# Side-chain swaps in a minibinder against cyclic pyranopterin monophosphate synthase

The target was cyclic pyranopterin monophosphate synthase from Alphaproteobacteria, an enzyme of molybdenum cofactor biosynthesis.

Target sequence: MNKKNFTHLDKSKSPQSVDVSNKKASLRTASAQGIIKFNNKSFQKILNLKSKKGDIIGVAVIAGIMAAKKTSDLIPLCHNIPIDDVKIKILTQKSSNSFKLICSVKTFAKTGVEMEALTGVTIACLTIYDMCKSLDKKASVEEIKLLKKSGGKSGEFTT

The starting design was an 88-residue minibinder: MLKVKISKNDGDDLIIEFSFPAPGPHAEPLAFLLIEIFKNGNYEGAEEELDKVYEEIIKEVDSDYSKKQVKNYLEGAKEMVKSFKENQ

Predicted structure:
């Protein structure tokens, strides 16, 4: 889980004597989760429809990745950060009639990417909600939270 | 660089991992087309449609860096389509 610390790219080690405009970029990562829950009947239908209705998973992944890149357009105090890599993992949780999504973001930037991970996973969950709302009008998106972040001198954070 | 891994466990749980570049502003039409392809679940001819949209995009793109980013996205999109087509 914990990755190698990139101390040579730590933002707190940037040259500071006369640096007035630029922080030193470093490798930044963050992961966030979200859960979308359904009733049992609806969840079984969703599982059985995946090959017929196209791939709900594929649409959610693409939308989440796009949202991570557009986070500064949606969250007013976030800086515009070029995003290098977004990974979305989707686990079907049959025992709880839910999908668990994890959005992981990686980039070389002067600020962290935790808001990008949170935004990506949230929109991916909402996309699944939208595609499935005719089947389950009471589906819920739950447990949107940061799982971990890393980069800079402060090291890694996990929950 | 795109990597797509699709698997099922013994309980028919679908496990999908994507490592996928975020689209730059020039590649957004490819992302929207890719969304439509997955919404419809029809992958026949999808790579050709992606190529057509790509060709229109690069007519309007004026930097080699941006052209490379759009090309990288196209390649990832086609690989994603191929992977899902093969899993039908």
């Amino acid at each position: 889980m914990n990755k190698k610390n990139f101390t040579h790219l730590d933002k707190s080690k940037s040259p500071q004597s006369v640096d007035v405009s630029n922080k030193k970029a470093s490798l930044r990562t963050a992961s966030a989760q979200g859960i979308i829950k359904f009733n049992n009947k609806s969840f079984q239908k969703i599982l059985n429809l995946k090959s017929k209705k196209g791939d709900i998973i594929g649409v959610a992944v693409i939308a989440g990745i796009m949202a991570a890149k557009k986070t500064s357009d949606l969250i007013p105090l976030c800086h515009n950060i070029p995003i290098d890599d977004v990974k979305i993992k989707i686990l079907t949780q049959k025992s709880s009639n839910s999908f668990k999504l994890i959005c992981s973001v990686k980039t070389f930037a002067k600020t962290g990417v935790e808001m990008e991970a949170l935004t990506g996973v949230t929109i991916a969950c909402l996309t699944i909600y939208d595609m499935c709302k005719s089947l389950d009008k009471k589906a819920s998106v739950e447990e949107i939270k940061l799982l971990k972040k890393s980069g800079g001198k402060s090291g890694e954070f996990t929950t | 660089m795109l990597k797509v891994k699709i698997s099922k466990n013994d309980g028919d749980d679908l496990i999908i991992e994507f490592s996928f570049p975020a689209p730059g502003p020039h590649a957004e039409p490819l992302a929207f087309l890719l969304i439509e392809i997955f919404k419809n679940g029809n992958y026949e001819g999808a790579e050709e449609e992606l190529d057509k949209v790509y060709e229109e995009i690069i007519k309007e793109v004026d930097s080699d860096y941006s052209k490379k980013q759009v090309k990288n996205y196209l390649e990832g999109a086609k690989e994603m389509v191929k992977s899902f087509k093969e899993n039908q």

The site combined a target helix, spanning roughly Gly54 to Lys70, with the neighboring strand from Asp84 to Gln93. The binder's second strand paired with that strand through backbone hydrogen bonds, while its first and third helices lay against the target helix.

All structures and binding outcomes here were computed, not measured. Each trial changed the best design so far, called the parent.

## Trial 1: Glu28Leu + Phe32Leu

Both swaps were in the binder's first helix, where Glu28 formed a salt bridge with target Lys70 and Phe32 rested on target Met66. The variant's predicted binding fell short of the parent's, and the pair was dropped.

It could not be placed reliably on the target. Leucine cannot form a salt bridge and offers less surface than phenylalanine, so either swap might have been responsible.

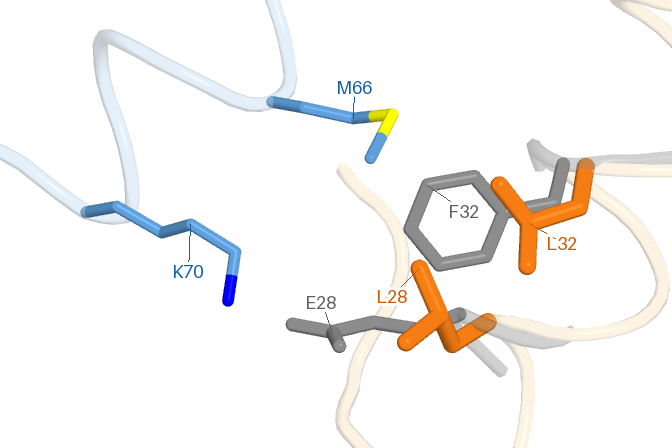
Glu28Leu + Phe32Leu near target Met66 and Lys70, with old side chains in gray, new ones in orange and target residues in blue. Throughout, dashed lines are the polar contacts of just the one model drawn; the text goes by what most predictions agree on, which may be fewer bonds.

## Trial 2: Phe38Tyr

Further along that helix, Phe38 lay against target Gly58 and Ile62, and its backbone hydrogen-bonded to that of target Asp55. The Phe38Tyr variant was predicted to perform worse than the parent and was set aside.

Its position on the target was uncertain. Tyrosine adds only a hydroxyl, which may have lacked room or a polar partner on this nonpolar patch.

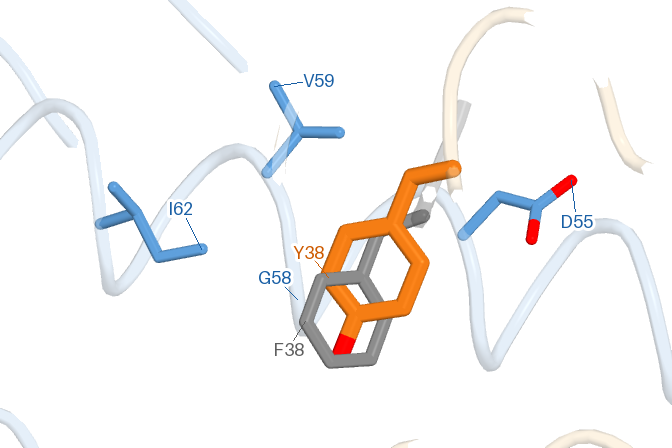
Phe38Tyr with target Asp55, Gly58, Val59 and Ile62.

## Trial 3: Leu14Lys

Leu14, in the binder's second strand, only grazed target Ile90, Leu91 and Thr92. With lysine there, predicted binding stayed about level, and the parent was retained.

No dependable model of the complex emerged, so the lysine's contacts were unknown. The tie tentatively suggested that the leucine side chain contributed little.

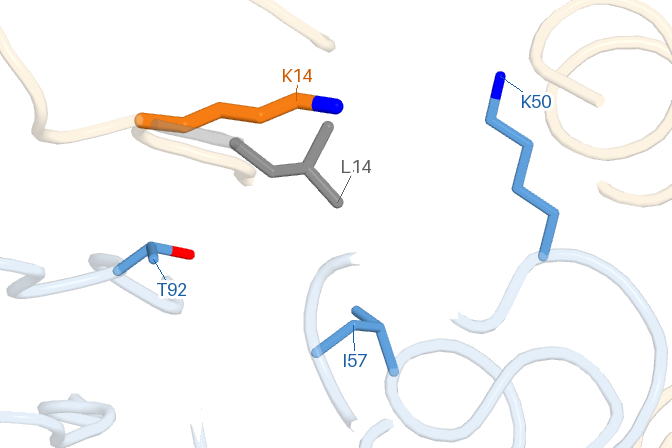
Leu14Lys with target Lys50, Ile57 and Thr92.

## Trial 4: Gly24Asn + Gln88Phe

The binder's loop residue Gly24 brushed target Lys69, and its terminal Gln88 had no lasting contact. Computationally, the variant bound comparably to the parent, and neither swap was kept.

Asn24 stayed marginal, while Phe88 settled against target Lys53, Gly54 and Ile57. Binder Phe84 gained contact with target Gly54 and Ile57, but it left target Asp55, which also lost its hydrogen bond to binder Phe38. The gains and losses may have canceled.

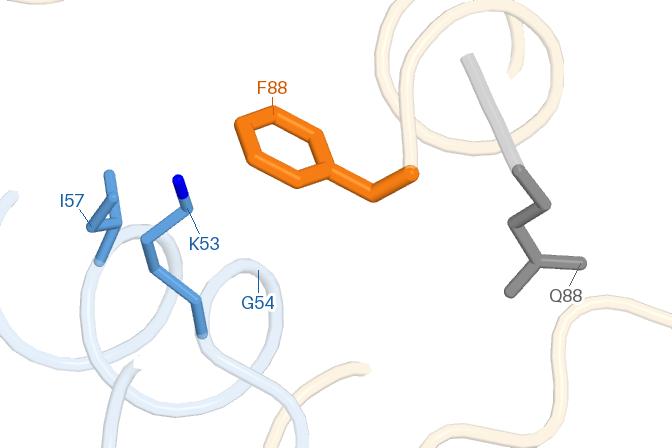
Gln88Phe with target Lys53, Gly54 and Ile57, the old binder overlaid on the new pose.

## Trial 5: Asp12Gly + Phe18Val

In the binder's second strand, Asp12 made glancing contact with target Lys94. Phe18 pressed on target Val61 and paired backbones with target Ile88. The variant outperformed the parent in predicted binding and became the new parent.

Gly12 had no stable contact, and Val18 preserved the phenylalanine's interactions. Binder Ile15 now reached target Leu91, and binder Phe84 reached target Ile57. Valine favors strands and its smaller size may have improved the fit, but the glycine could also have helped.

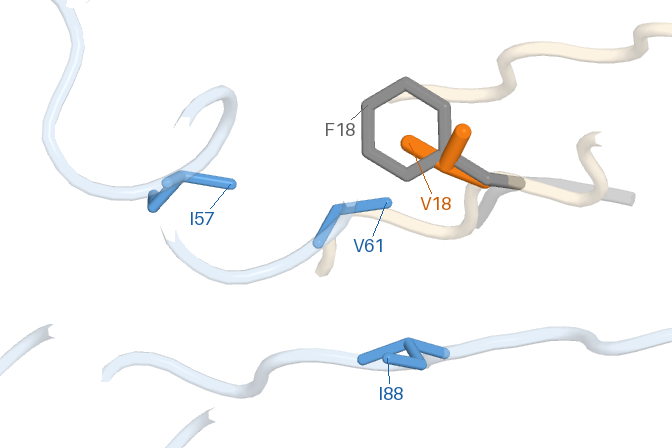
Phe18Val with target Ile57, Val61 and Ile88.

## Trial 6: Ile35Leu

Ile35, in the binder's first helix, sat against target Ile62. The Ile35Leu variant was predicted to perform on par with the parent and was not adopted.

Leu35 touched target Val59 as well as Ile62, while binder Ser19 lost a hydrogen bond to target Asp85. The patch apparently accepted either shape of aliphatic side chain.

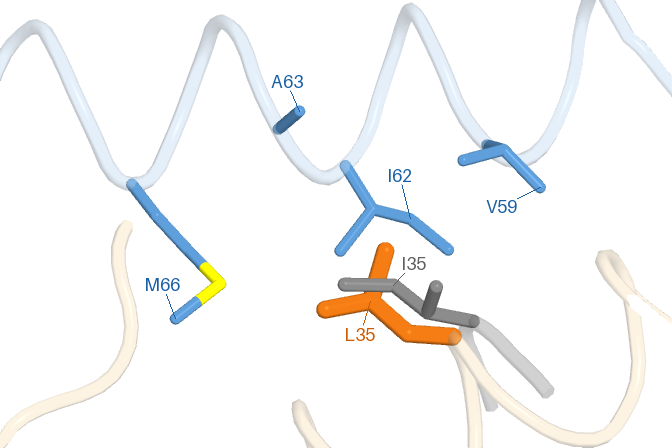
Ile35Leu with target Val59, Ile62, Ala63 and Met66.

## Trial 7: Ile16Val

Ile16, in the binder's second strand, leaned on target Ile57 and shared a backbone hydrogen bond with target Ile90. When it was swapped for valine, predicted binding rose sharply, and this variant became the parent.

Val16 kept both interactions, and the bond from binder Ser19 to target Asp85 disappeared, so the contacts did not explain the gain. Removing a methyl group may have eased crowding while retaining the beta-branching that suits a strand.

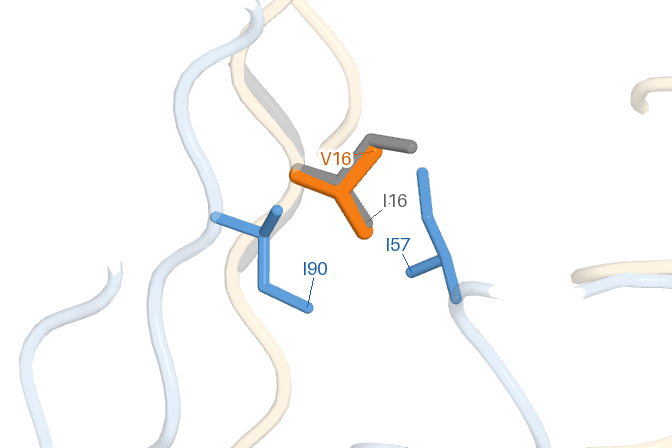
Ile16Val with target Ile57 and Ile90.

## Trial 8: Ala22Val

Ala22, in the loop after the binder's second strand, nestled against target Lys69. Computationally, the Ala22Val variant bound far less well than the parent, and it was discarded.

Val22 touched target Ile83 and Val86 as well as Lys69. Binder Glu28 gained a salt bridge to that lysine, but binder Pro23 came off target Met66. The bulkier residue probably displaced the loop, a reminder that added contacts need not mean a better fit.

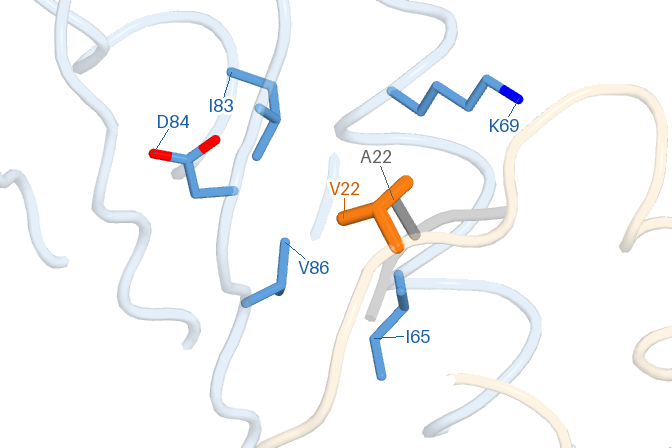
Ala22Val with target Ile65, Lys69, Ile83, Asp84 and Val86.

## Trial 9: Leu34Tyr

Leu34, in the binder's first helix, covered part of target Ile62. Predicted binding of the Leu34Tyr variant fell far below that of the parent, which stayed in place.

The binding arrangement could not be established. A large ring with a polar tip plausibly fitted poorly where leucine had met a nonpolar surface.

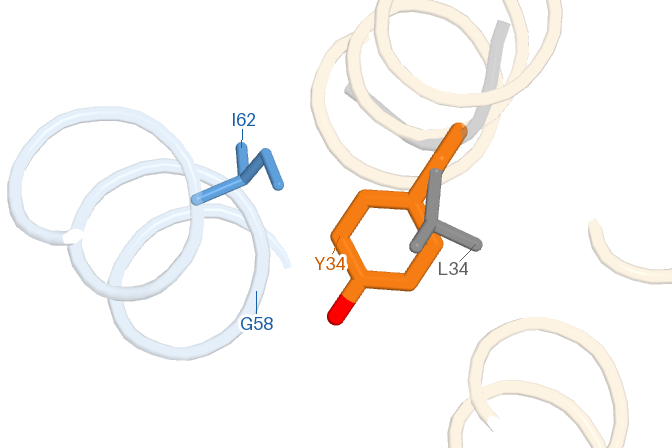
Leu34Tyr with target Gly58 and Ile62.

## Trial 10: Ser19Thr + Met80Gln

Ser19, in the binder's second strand, now only skimmed target Val86 and Lys87. Met80, in its third helix, lay across target Gly58, Val61 and Ile62. The variant was predicted to perform much worse than the parent and was rejected.

No trustworthy pose was obtained. Glutamine resembles methionine in size, but burying its amide against nonpolar residues would be costly. This trial alone could not separate the swaps.

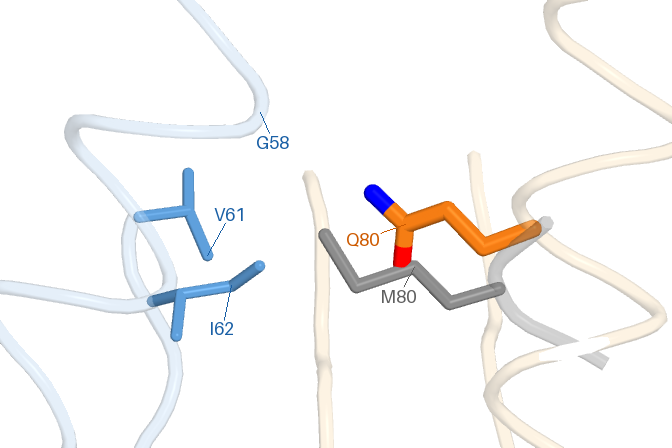
Met80Gln with target Gly58, Val61 and Ile62.

## Trial 11: Ser19Thr

Here the binder's Ser19, lightly touching target Val86 and Lys87, was changed by itself. With threonine, predicted binding went up, and the swap was carried forward.

Thr19 rested on target Asp85. Binder Glu17 gained packing and a salt bridge with target Lys87, and the backbone of binder Gly12 bonded to target Lys94, although binder Phe38 slipped off target Ile62. Threonine's preference for strands may have steadied the pairing. The result also pointed to Met80Gln as the harmful swap in trial 10.

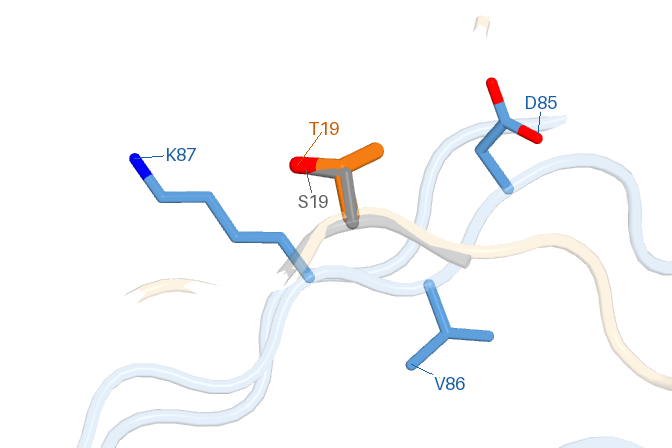
Ser19Thr with target Asp85, Val86 and Lys87.

## Trial 12: Met1Lys + Val18Phe

The binder's Met1 made slight contact with target Asp85, while Val18 touched target Val61 and paired backbones with target Ile88. Computationally, this variant compared very unfavorably with the parent, and it was dropped.

Lys1 found no consistent partner, and Phe18 made the same contacts as valine. Binder Phe38 regained target Ile62, but binder Gly12, Thr19 and Met20's predecessor Phe20 lost their respective contacts with target Lys94, Asp85 and Ile62. As in trial 5, the result was consistent with a preference for valine at binder position 18, though neither trial isolated it.

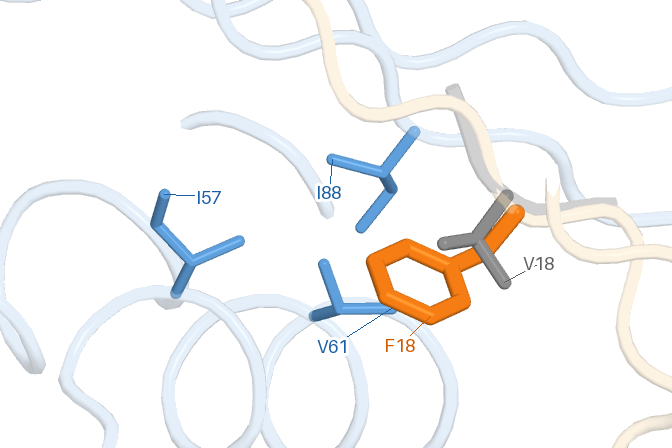
Val18Phe with target Ile57, Val61 and Ile88.

## Trial 13: Leu14Trp

By now the binder's Leu14 formed a backbone hydrogen bond with target Thr92. The Leu14Trp variant underperformed the parent in predicted binding and was not kept.

Trp14 added another backbone bond to target Thr92 and reached target Lys53. Binder Asp13 traded its hydrogen bond to the backbone of target Lys94 for packing and a salt bridge with that residue, while binder Phe38 lost its hold on target Asp55. Unlike the flexible lysine tried earlier, the bulky ring may have nudged the binder out of position.

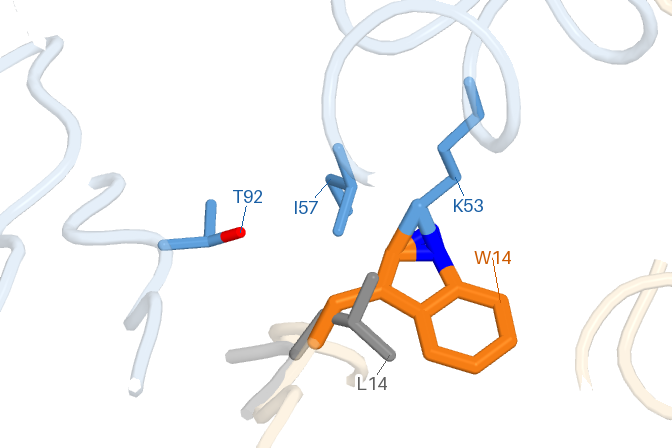
Leu14Trp with target Lys53, Ile57 and Thr92.

## Trial 14: Phe20Met

Phe20, in the binder's second strand, contacted target Ile62 and paired backbones with target Val86. The Phe20Met variant was predicted to perform better than the parent and replaced it.

Met20 kept the backbone bond but packed against target Ile65 instead. Binder Ala22 gained a backbone bond with target Asp84, binder Thr19 reached target Lys87, and binder Phe38 returned to target Ile62. A flexible, still hydrophobic side chain probably let the strand pairing extend.

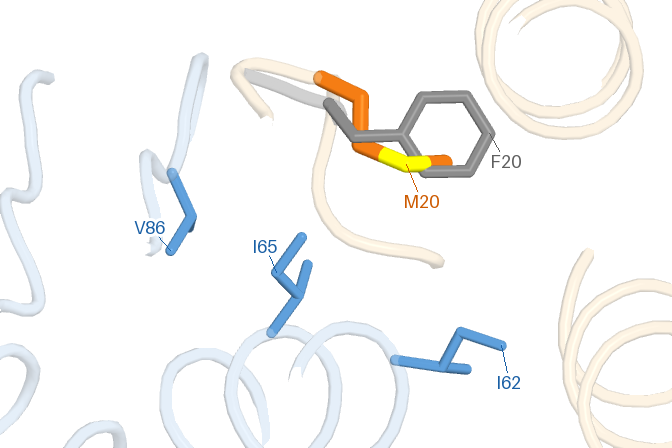
Phe20Met with target Ile62, Ile65 and Val86.

## Trial 15: Leu14Val

The binder's Leu14 still met target Thr92 through its backbone. With valine in its place, predicted binding stayed flat, so leucine remained.

Val14 made the same hydrogen bond. Given the lysine and tryptophan results, this position seemed to depend mainly on its backbone, provided the side chain was not very bulky.

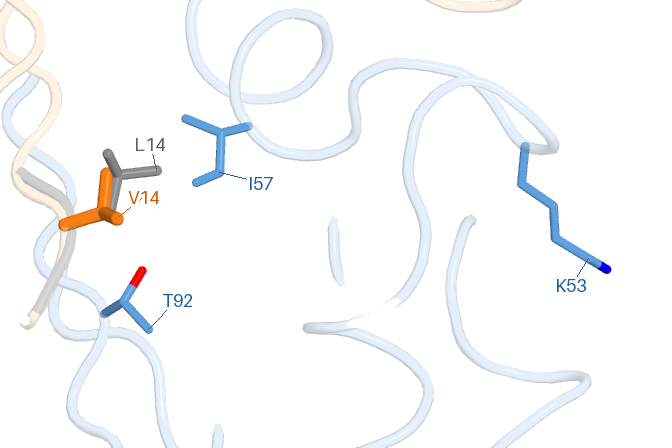
Leu14Val with target Lys53, Ile57 and Thr92.

## Trial 16: Phe84Leu

Phe84, in the binder's third helix, lay over target Ile57 and Gly58. Computationally, the Phe84Leu variant bound much more weakly than the parent, and it was discarded.

Leu84 scarcely reached target Gly58. Binder Met80 picked up contact there, but binder Gly12 lost its bond to target Lys94. Glycine leaves a shallow hollow on a helix, which the ring probably covered better than leucine could.

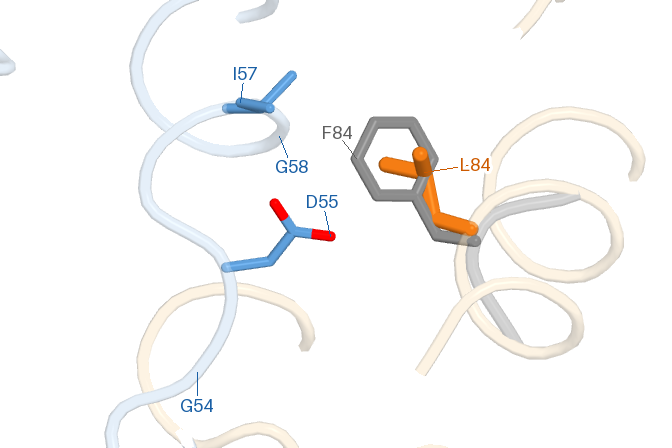
Phe84Leu with target Gly54, Asp55, Ile57 and Gly58.

## What the target wants from a binder

The best design came from trial 14 and carried Asp12Gly + Ile16Val + Phe18Val + Ser19Thr + Phe20Met. Its interface was modeled with confidence, and its predicted binding was far better than that of the start.

Final sequence: MLKVKISKNDGGDLIVEVTMPAPGPHAEPLAFLLIEIFKNGNYEGAEEELDKVYEEIIKEVDSDYSKKQVKNYLEGAKEMVKSFKENQ

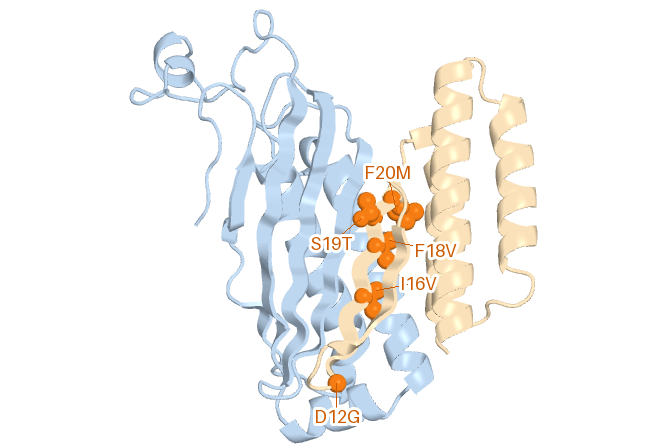
The final complex, with the target in pale blue, the binder in pale orange and side chains that differ from the start as orange spheres.

The predictions favored a continuous strand pairing, with binder positions 14, 16, 18, 20 and 22 bonded to the backbones of target Thr92, Ile90, Ile88, Val86 and Asp84. Side chains pointing from that strand toward the target helix did best when hydrophobic and modest in size: valine at 16, probably valine at 18, and flexible methionine at 20. On the strand's other face, threonine was preferred to serine at 19, and binder Glu17 paired with target Lys87.

Against the target helix, the predictions favored nonpolar cover. That meant binder Leu34, Phe38, Met80 and either isoleucine or leucine at 35 around target Ile62, and the ring of binder Phe84 over target Ile57 and Gly58. Binder Glu28 and Phe32, facing target Lys70 and Met66, appeared worth keeping, though they were tested only together.

The changes to avoid, by these predictions, were extra bulk at binder position 22, tryptophan at 14, tyrosine at 34 or 38, a smaller side chain such as leucine at 84, and probably a polar one at 80.